The target, a phage tail protein from Planctomycetota (possibly a single domain of it): MSSFPTLSVNPDAVGFQQEAATDPTLRNGFENGKVQTRAKFTSVPQKWSFNYSQLSNTDKELIETFERTTVRYGADSFTWVNPVDNASYTVKFGKLVVYTLEDSQQHEWNVQIEIVEV

The starting binder, a 94-residue minibinder: DDDASPLSASARRRLRRFTRALRREASAVSPDAARANRALIRILVRVYEAHLRGESAVRRYKRAIRRQKKKLSNFEQMHADNYQKLLRRFLRAQ

The two are predicted to dock like this:
């Protein structure tokens, strides 16, 4: 299993978000009695949203290659260390990464990422 | 720097503006991270002051910044990176 690439910087602190990946009040199609008598509810998978501002072209290309080639967009899971709690999670990209050129003269990027625990 | 050359009035205003902006943002976002980064914040103010004096001190301070960041948790480093981004905005402004 691959790991999210090591970059020269952490994600921006402002705008770093965590939420439940799905509404925990929406259950799958298991029969209520069967679920309650056979299995406990599992933890709700988490989703994180964050960006990198002023990201170098080198770091942007590391993310871009990782997304396109290493994990084939959202097809493969990978290991990610959350800088907020320093814990490791198994995740997939929850949506396509957005790459926005912030400063053409400095060749710097804003890279918006959403990942979902699997 | 050139032995006690005083900053111009304009440069002093810019330095105060940066220092206030940095401290205000740091305290507003995370007071705990700001406290842990107190030494780093002082270094970043010195980098901007050196810039205002026309000095090429960025390379020397780069090593000092790296050393301070190694002492921090990942969370605290995340905030340190944000402080450096604010500095870069000021360094690039006219």
């Amino acid at each position: 299993m691959s790991s999210f690439p090591t970059l020269s910087v952490n994600p921006d602190a402002v705008g770093f978000q965590q939420e439940a990946a799905t509404d925990p009040t929406l259950r799958n199609g298991f029969e209520n009695g069967k679920v309650q008598t056979r299995a406990k509810f599992t933890s709700v998978p988490q989703k994180w949203s964050f960006n990198y501002s002023q990201l170098s072209n080198t770091d942007k290309e590391l993310i871009e290659t990782f997304e396109r080639t290493t994990v084939r967009y959202g097809a493969d899971s990978f290991t990610w260390v959350n800088p907020v709690d320093n814990a490791s999670y198994t995740v997939k990209f929850g949506k396509l990464v957005v790459y926005t050129l912030e400063d053409s003269q400095q060749h710097e990027w804003n890279v918006q990422i959403e990942i979902v625990e699997v | 720097d050139d032995d006690a050359s005083p900053l111009s009035a304009s440069a002093r205003r810019r330095l105060r503006r940066f220092t206030r902006a940095l401290r205000r943002e740091a305290s507003a976002v995370s007071p705990d991270a700001a406290r842990a980064n107190r030494a780093l914040i002082r270094i970043l103010v010195r980098v901007y002051e050196a810039h205002l004096r026309g000095e090429s001190a960025v390379r020397r301070y780069k090593r000092a910044i790296r050393r301070q960041k190694k002492k921090l948790s990942n969370f605290e480093q995340m905030h340190a990176d944000n402080y450096q981004k604010l500095l870069r905005r000021f360094l690039r402004a006219q």

The site consisted mainly of the target's loop residues V9 to V14, F16, S53, Q54, P83 and V84, along with N86 and E108 in strands. The binder met it chiefly through its fourth helix, with V29 reaching in from the first. The structures and changes in binding described here were all predicted by computation, and none was measured. Mutations always refer to the binder, and the starting design served as the first lead.

Round 1 tried N82V/R88S/R92D. N82 had grazed the target's D12, A13 and V14, R88 had hydrogen-bonded to Q54, and R92 had formed a salt bridge with E108. The variant was predicted to bind far more weakly and had no reliable pose. An acid facing E108 may have contributed.

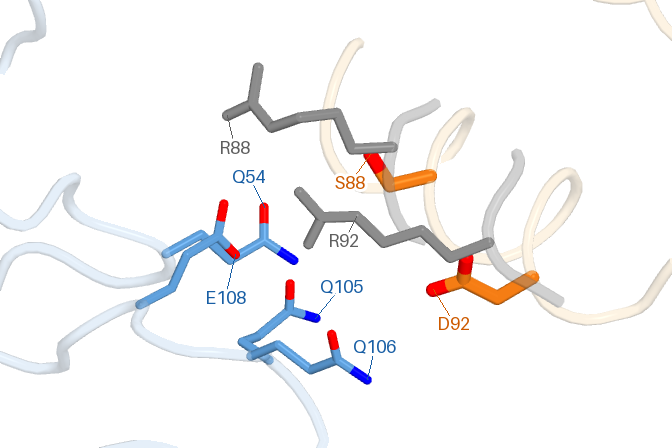
R92D and R88S near the target's Q54 and E108, with old side chains in gray, new ones in orange and target residues in blue. Only one of the repeated predictions is pictured each time, with dashes for its possible hydrogen bonds; only those that persist from model to model count as bonds in the text.

Round 2 made D81Q alone. The aspartate had rested against the target's V9 and hydrogen-bonded to both the backbone and side chain of N10. The mutation was predicted to be deleterious, leaving the binding mode uncertain. In this background, the longer, uncharged glutamine perhaps fitted N10 less well.

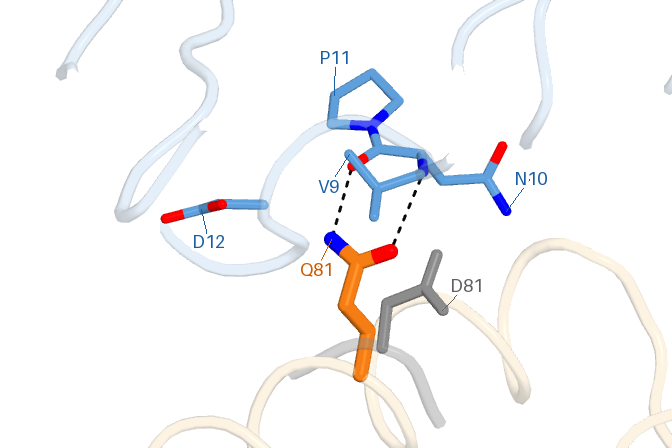
D81Q beside the target's V9 to D12.

Round 3 combined M78E/D81E/R92W. M78 had nestled among the target's N10, P11, A13, F16 and P83, while D81 held N10 and R92 paired with E108. This was a much poorer predicted binder, with no dependable placement. Burying a charge in that largely nonpolar pocket would probably be costly.

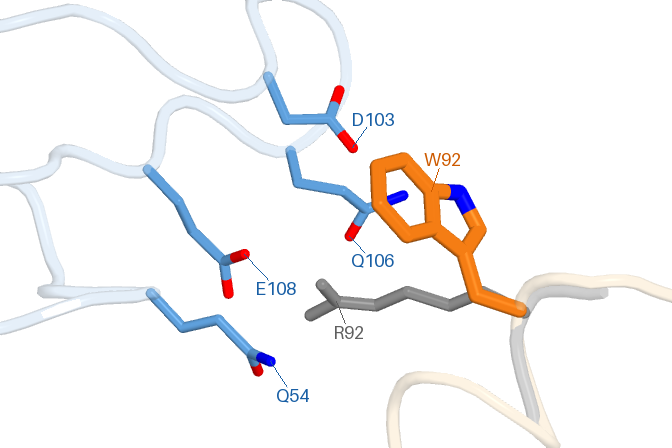
R92W, overlaid on the earlier pose, near the target's Q106 and E108.

In round 4, F75K/R88H/R92A replaced both arginines facing the target's Q54 and E108, plus a phenylalanine that lay against V84 and shared a backbone hydrogen bond with P83. Predicted binding weakened sharply, and no clear complex emerged. Neither replacement for arginine was likely to reach its old partner.

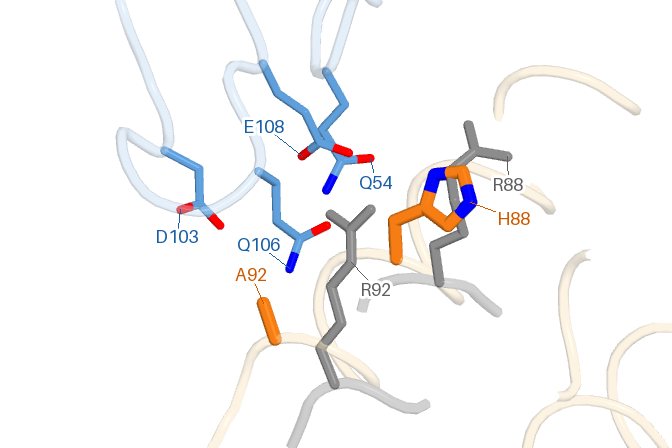
R92A and R88H near the target's Q54 and E108.

Round 5 changed only the partner of the target's E108, with R92N. It was predicted to bind more weakly and could not be placed with confidence. Asparagine is short and neutral, so this single mutation suggested that the salt bridge mattered.

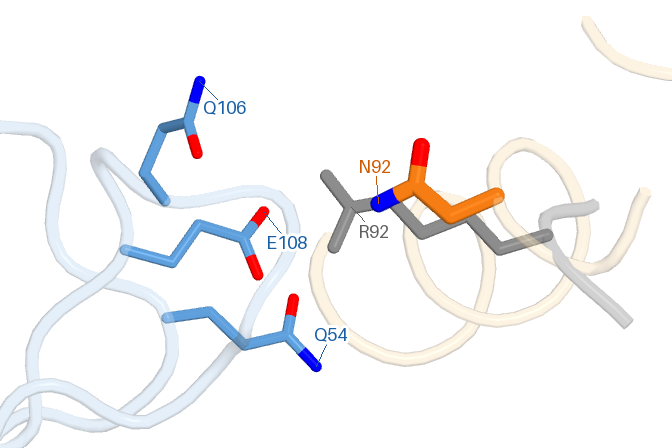
R92N near the target's Q106 and E108.

Round 6 tested D81E/N82D/R89V. D81 had gripped the target's N10, whereas N82 only skimmed D12 to V14 and R89 brushed Q54. The set was predicted to be strongly deleterious. Without a trustworthy pose, the loss could not be traced to any one mutation.

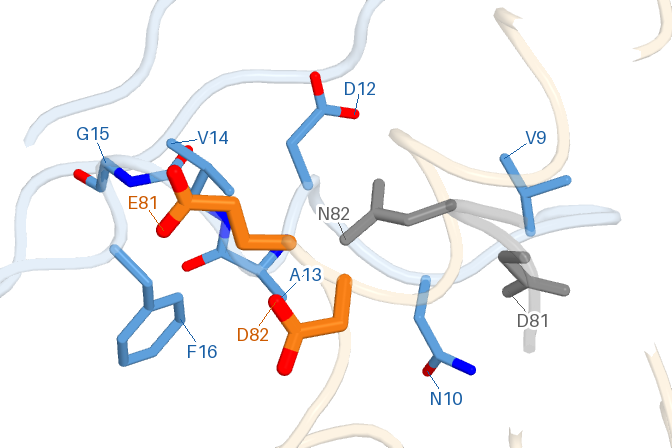
D81E and N82D, overlaid on the earlier pose, along the target's N10 to V14.

Round 7 introduced Q77N/M78V/K85H. Q77 had grazed the target's N10, and M78 had filled the pocket by F16. K85 had formed a salt bridge with D12, hydrogen-bonded to the S53 backbone, and lain against Q54, bonding to it through its own backbone. A much poorer predicted binder resulted, its pose unresolved. Valine probably underfilled the pocket, and histidine lacked lysine's reach and dependable charge.

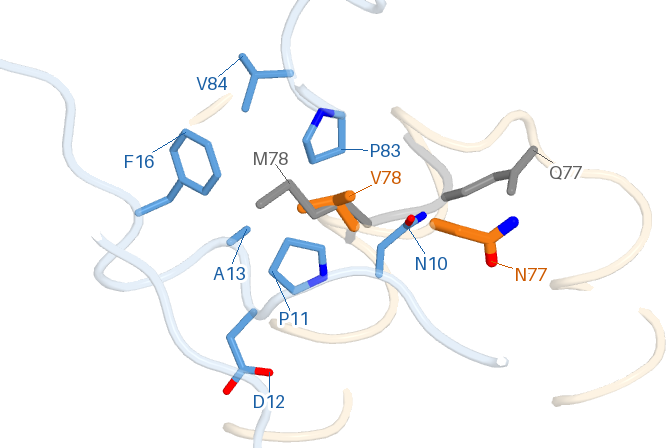
M78V and Q77N near the target's N10, F16 and P83.

Round 8 brought N74G/K85T/R89Y. N74 had hydrogen-bonded to the target's N86, K85 had spanned D12, S53 and Q54, and R89 had lain at the edge of Q54. Binding was predicted to be far weaker, with no convincing pose. One possible cause was threonine's inability to pair with D12's charge.

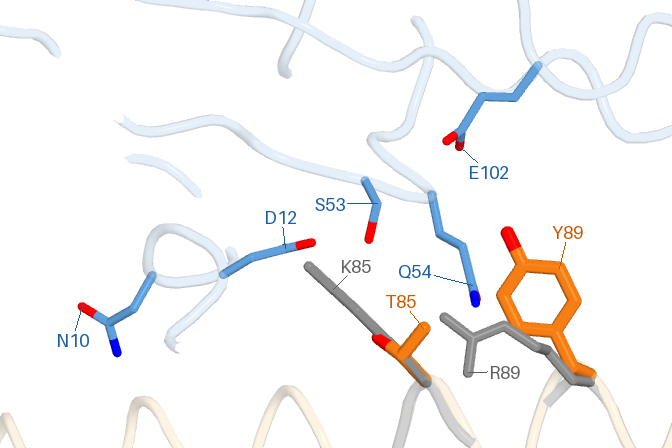
K85T and R89Y, overlaid on the earlier pose, near the target's D12 and Q54.

Round 9 applied V29A/F75Q/D81T to residues that had touched the target's V14, P83 and V84, and V9 and N10, respectively. The prediction was heavily deleterious, and the binder's position was unclear. Reduced nonpolar contact and disturbed bonding to N10 were both plausible causes.

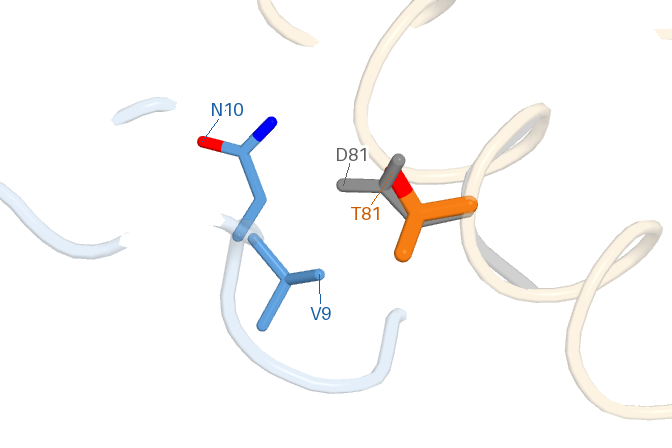
D81T, overlaid on the earlier pose, beside the target's V9 and N10.

Round 10 tried A11S/D81Q/K85R. A11 had no lasting target contact, D81 held the target's N10, and K85 paired with D12. The variant was predicted to bind much more weakly, again without a credible pose. D81Q had already been unfavorable alone, so this said little about arginine at 85.

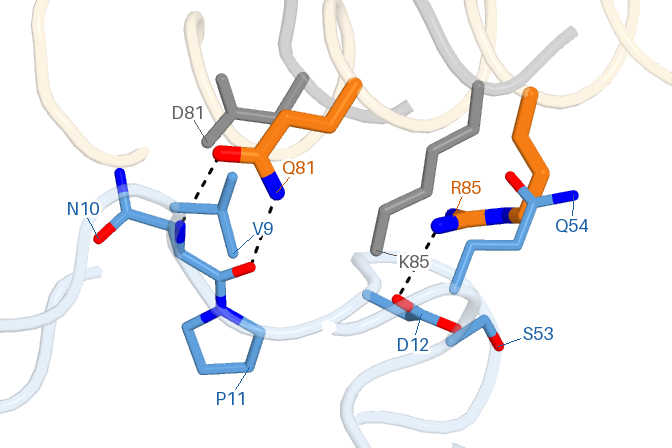
K85R and D81Q near the target's N10, D12 and S53.

Round 11 made F75I/M78T/N82K, altering the residues against the target's V84, in the F16 pocket and alongside D12 to V14. It was a far poorer predicted binder and settled into no reliable pose. Small, polar threonine was probably a weak substitute for methionine, although it was not tested separately.

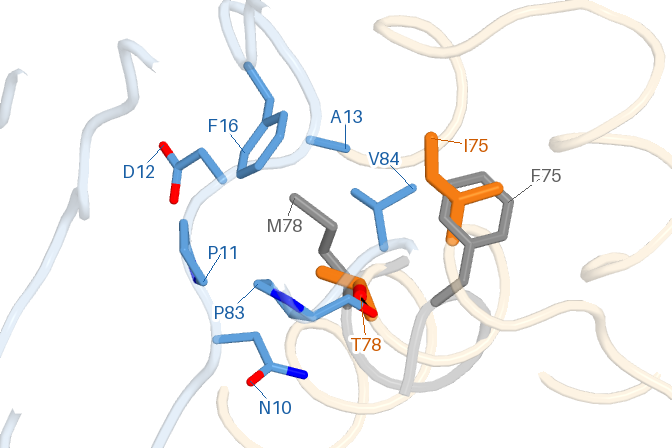
M78T and F75I near the target's F16, P83 and V84.

Round 12 tested N82D alone, where asparagine had made only glancing contact with the target's D12, A13 and V14. The mutation was predicted to be strongly beneficial, and the variant became the current lead. D82 pressed against D12 and A13 and hydrogen-bonded to the backbone of A13 and V14. A carboxylate is a good acceptor for backbone NH groups, which apparently outweighed the like charge of nearby D12. In round 6, the accompanying mutations had presumably masked this benefit.

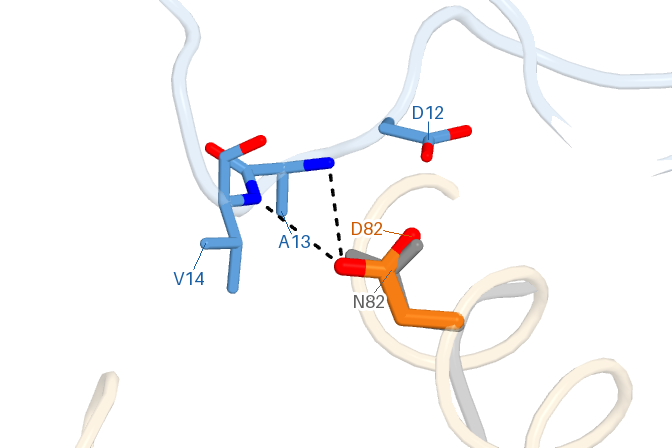
N82D beside the target's D12, A13 and V14.

Round 13 repeated D81Q on the current lead, where the aspartate still touched the target's V9 and bonded to N10. This time it was predicted to be neutral, and it was not kept. Q81 retained only the bond to N10's backbone. The binder's N74 traded its N86 bond and P83 packing for a bond to P83's backbone, which F75 lost. D82 may have anchored the helix well enough to tolerate the change.

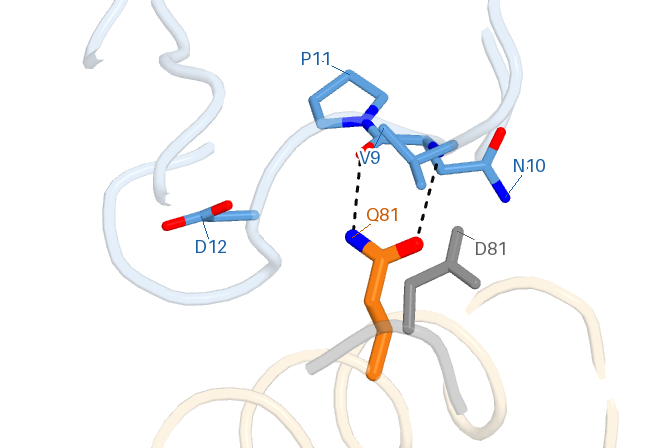
D81Q near the target's V9, N10 and P11.

Round 14 combined N74G/H79F/K85R. N74 had contacted the target's P83 and N86, H79 had leaned on A13, and K85 had engaged D12, S53 and Q54. The variant was predicted to bind more tightly and took over as the current lead. G74 gave up the N86 bond, and F79 stayed against A13. R85 kept lysine's interactions while adding packing on D12 and hydrogen bonds to N10's backbone and S53's side chain. Arginine's broad guanidinium group offered a likely explanation, though no mutation here was isolated.

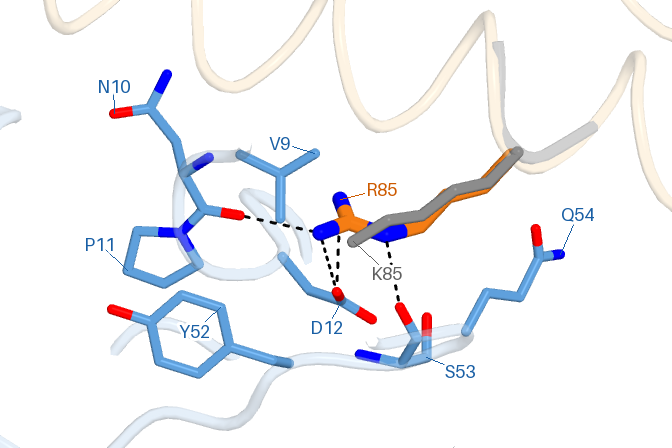
K85R among the target's N10, D12, S53 and Q54.

Round 15 introduced S56R/F75A/L91M. Only F75 had steadily touched the target, at P83 and V84. This was a better predicted binder, and all three mutations passed into the current lead. A75 hardly reached its old neighbors, R56 and M91 made no stable target contact, and D81 lost its packing on V9. The contacts did not explain the gain, but the ring at 75 was evidently dispensable here.

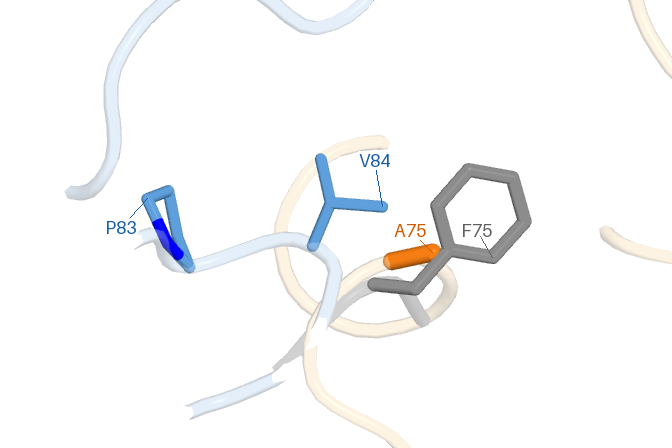
F75A beside the target's P83 and V84.

Round 16 tried F79M/D81S/R85W. F79 had rested on the target's A13, D81 had bonded to N10, and R85 had linked N10, D12, S53 and Q54. The combination was predicted to be severely deleterious and gave no dependable pose. Bulky, uncharged tryptophan probably could not sustain arginine's polar network.

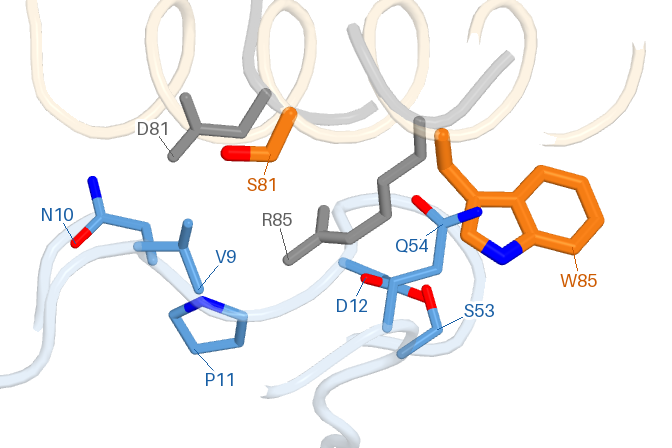
R85W and D81S near the target's N10, D12 and S53.

Round 17 made A33I/A39R/K70R in the second and third helices, at positions without steady target contact. The predicted effect was neutral, so the current lead stood. The new side chains also stayed clear of the target, and the binder's V29 lost contact with V14 at no apparent net cost.

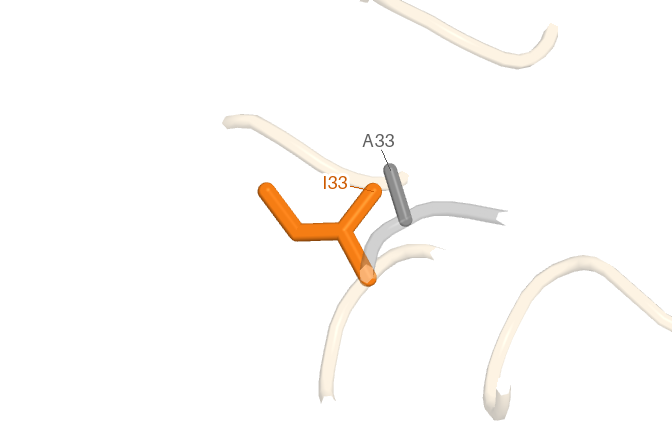
A33I, with no target residue close enough to draw.

Round 18 tested A39P/K69R/D81Q. Of these positions, only D81 had held the target, through N10. The variant was predicted to bind far more weakly. Q81 lay against V9 and N10 and kept the backbone bond but not the side-chain one, while R85 lost its bond to S53's side chain. Since D81Q had been tolerated in round 13, a proline disrupting the second helix was a reasonable suspect.

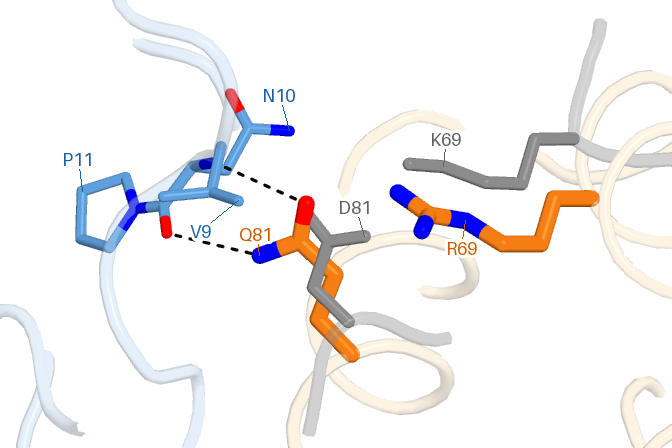
D81Q and K69R, with the target's V9, N10 and P11.

Round 19 made A28H, at a first-helix position with no persistent target contact. It was predicted to be deleterious and was dropped. H28 did not engage the target either, but V29 lost its contact with V14, and R85 its bond to S53's side chain. The larger residue may have shifted the binder's seating.

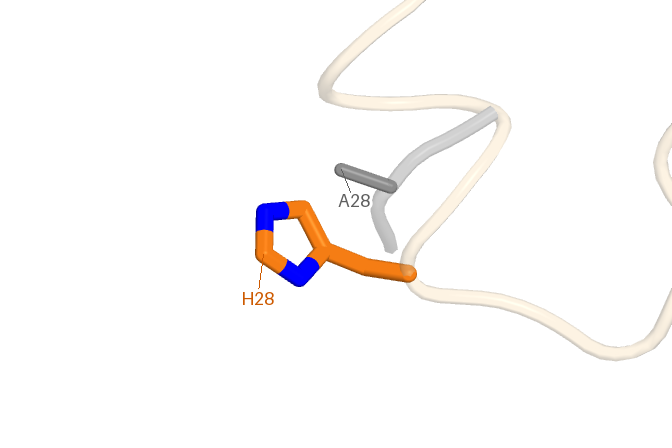
A28H, with no target residue near enough to show.

The best design was therefore the lead from round 15, carrying S56R/N74G/F75A/H79F/N82D/K85R/L91M. It had a confidently modelled interface and was predicted to bind far more tightly than the start.

Its sequence: DDDASPLSASARRRLRRFTRALRREASAVSPDAARANRALIRILVRVYEAHLRGERAVRRYKRAIRRQKKKLSGAEQMFADDYQRLLRRFMRAQ

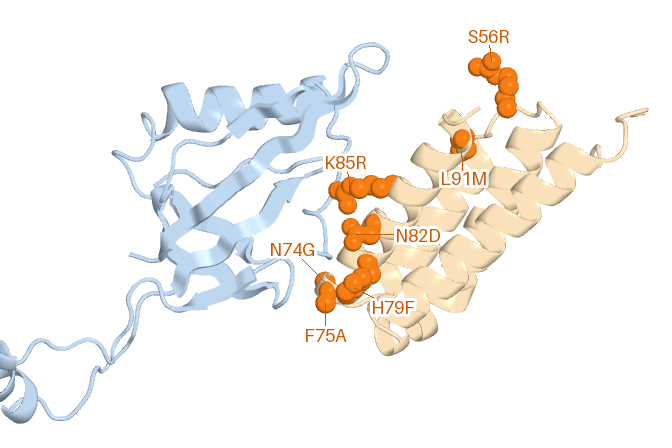
The final complex, with the target in pale blue, the binder in pale orange and side chains that differ from the start as orange spheres.

For this target, the predictions favored one helix laid along the V9 to V14 loop. The clearest preference was for aspartate at binder position 82, bonding to the backbone of the target's A13 and V14. Position 85 suited a long, positive side chain joining D12 to S53 and Q54, and position 92 an arginine opposite E108. Methionine at 78 filled the pocket by F16 and P83, although its replacements were tested only in combinations. Aspartate at 81 held N10, with glutamine tolerated in just one background. R88 against Q54, F79 against A13 and V29 against V14 completed the interface, while 74 and 75 could be small.

The predictions argued against short or charged residues at 78 and against losing the positive charge at 85 or 92. Away from the interface, they also cautioned against histidine at 28 and, less certainly, proline within the second helix.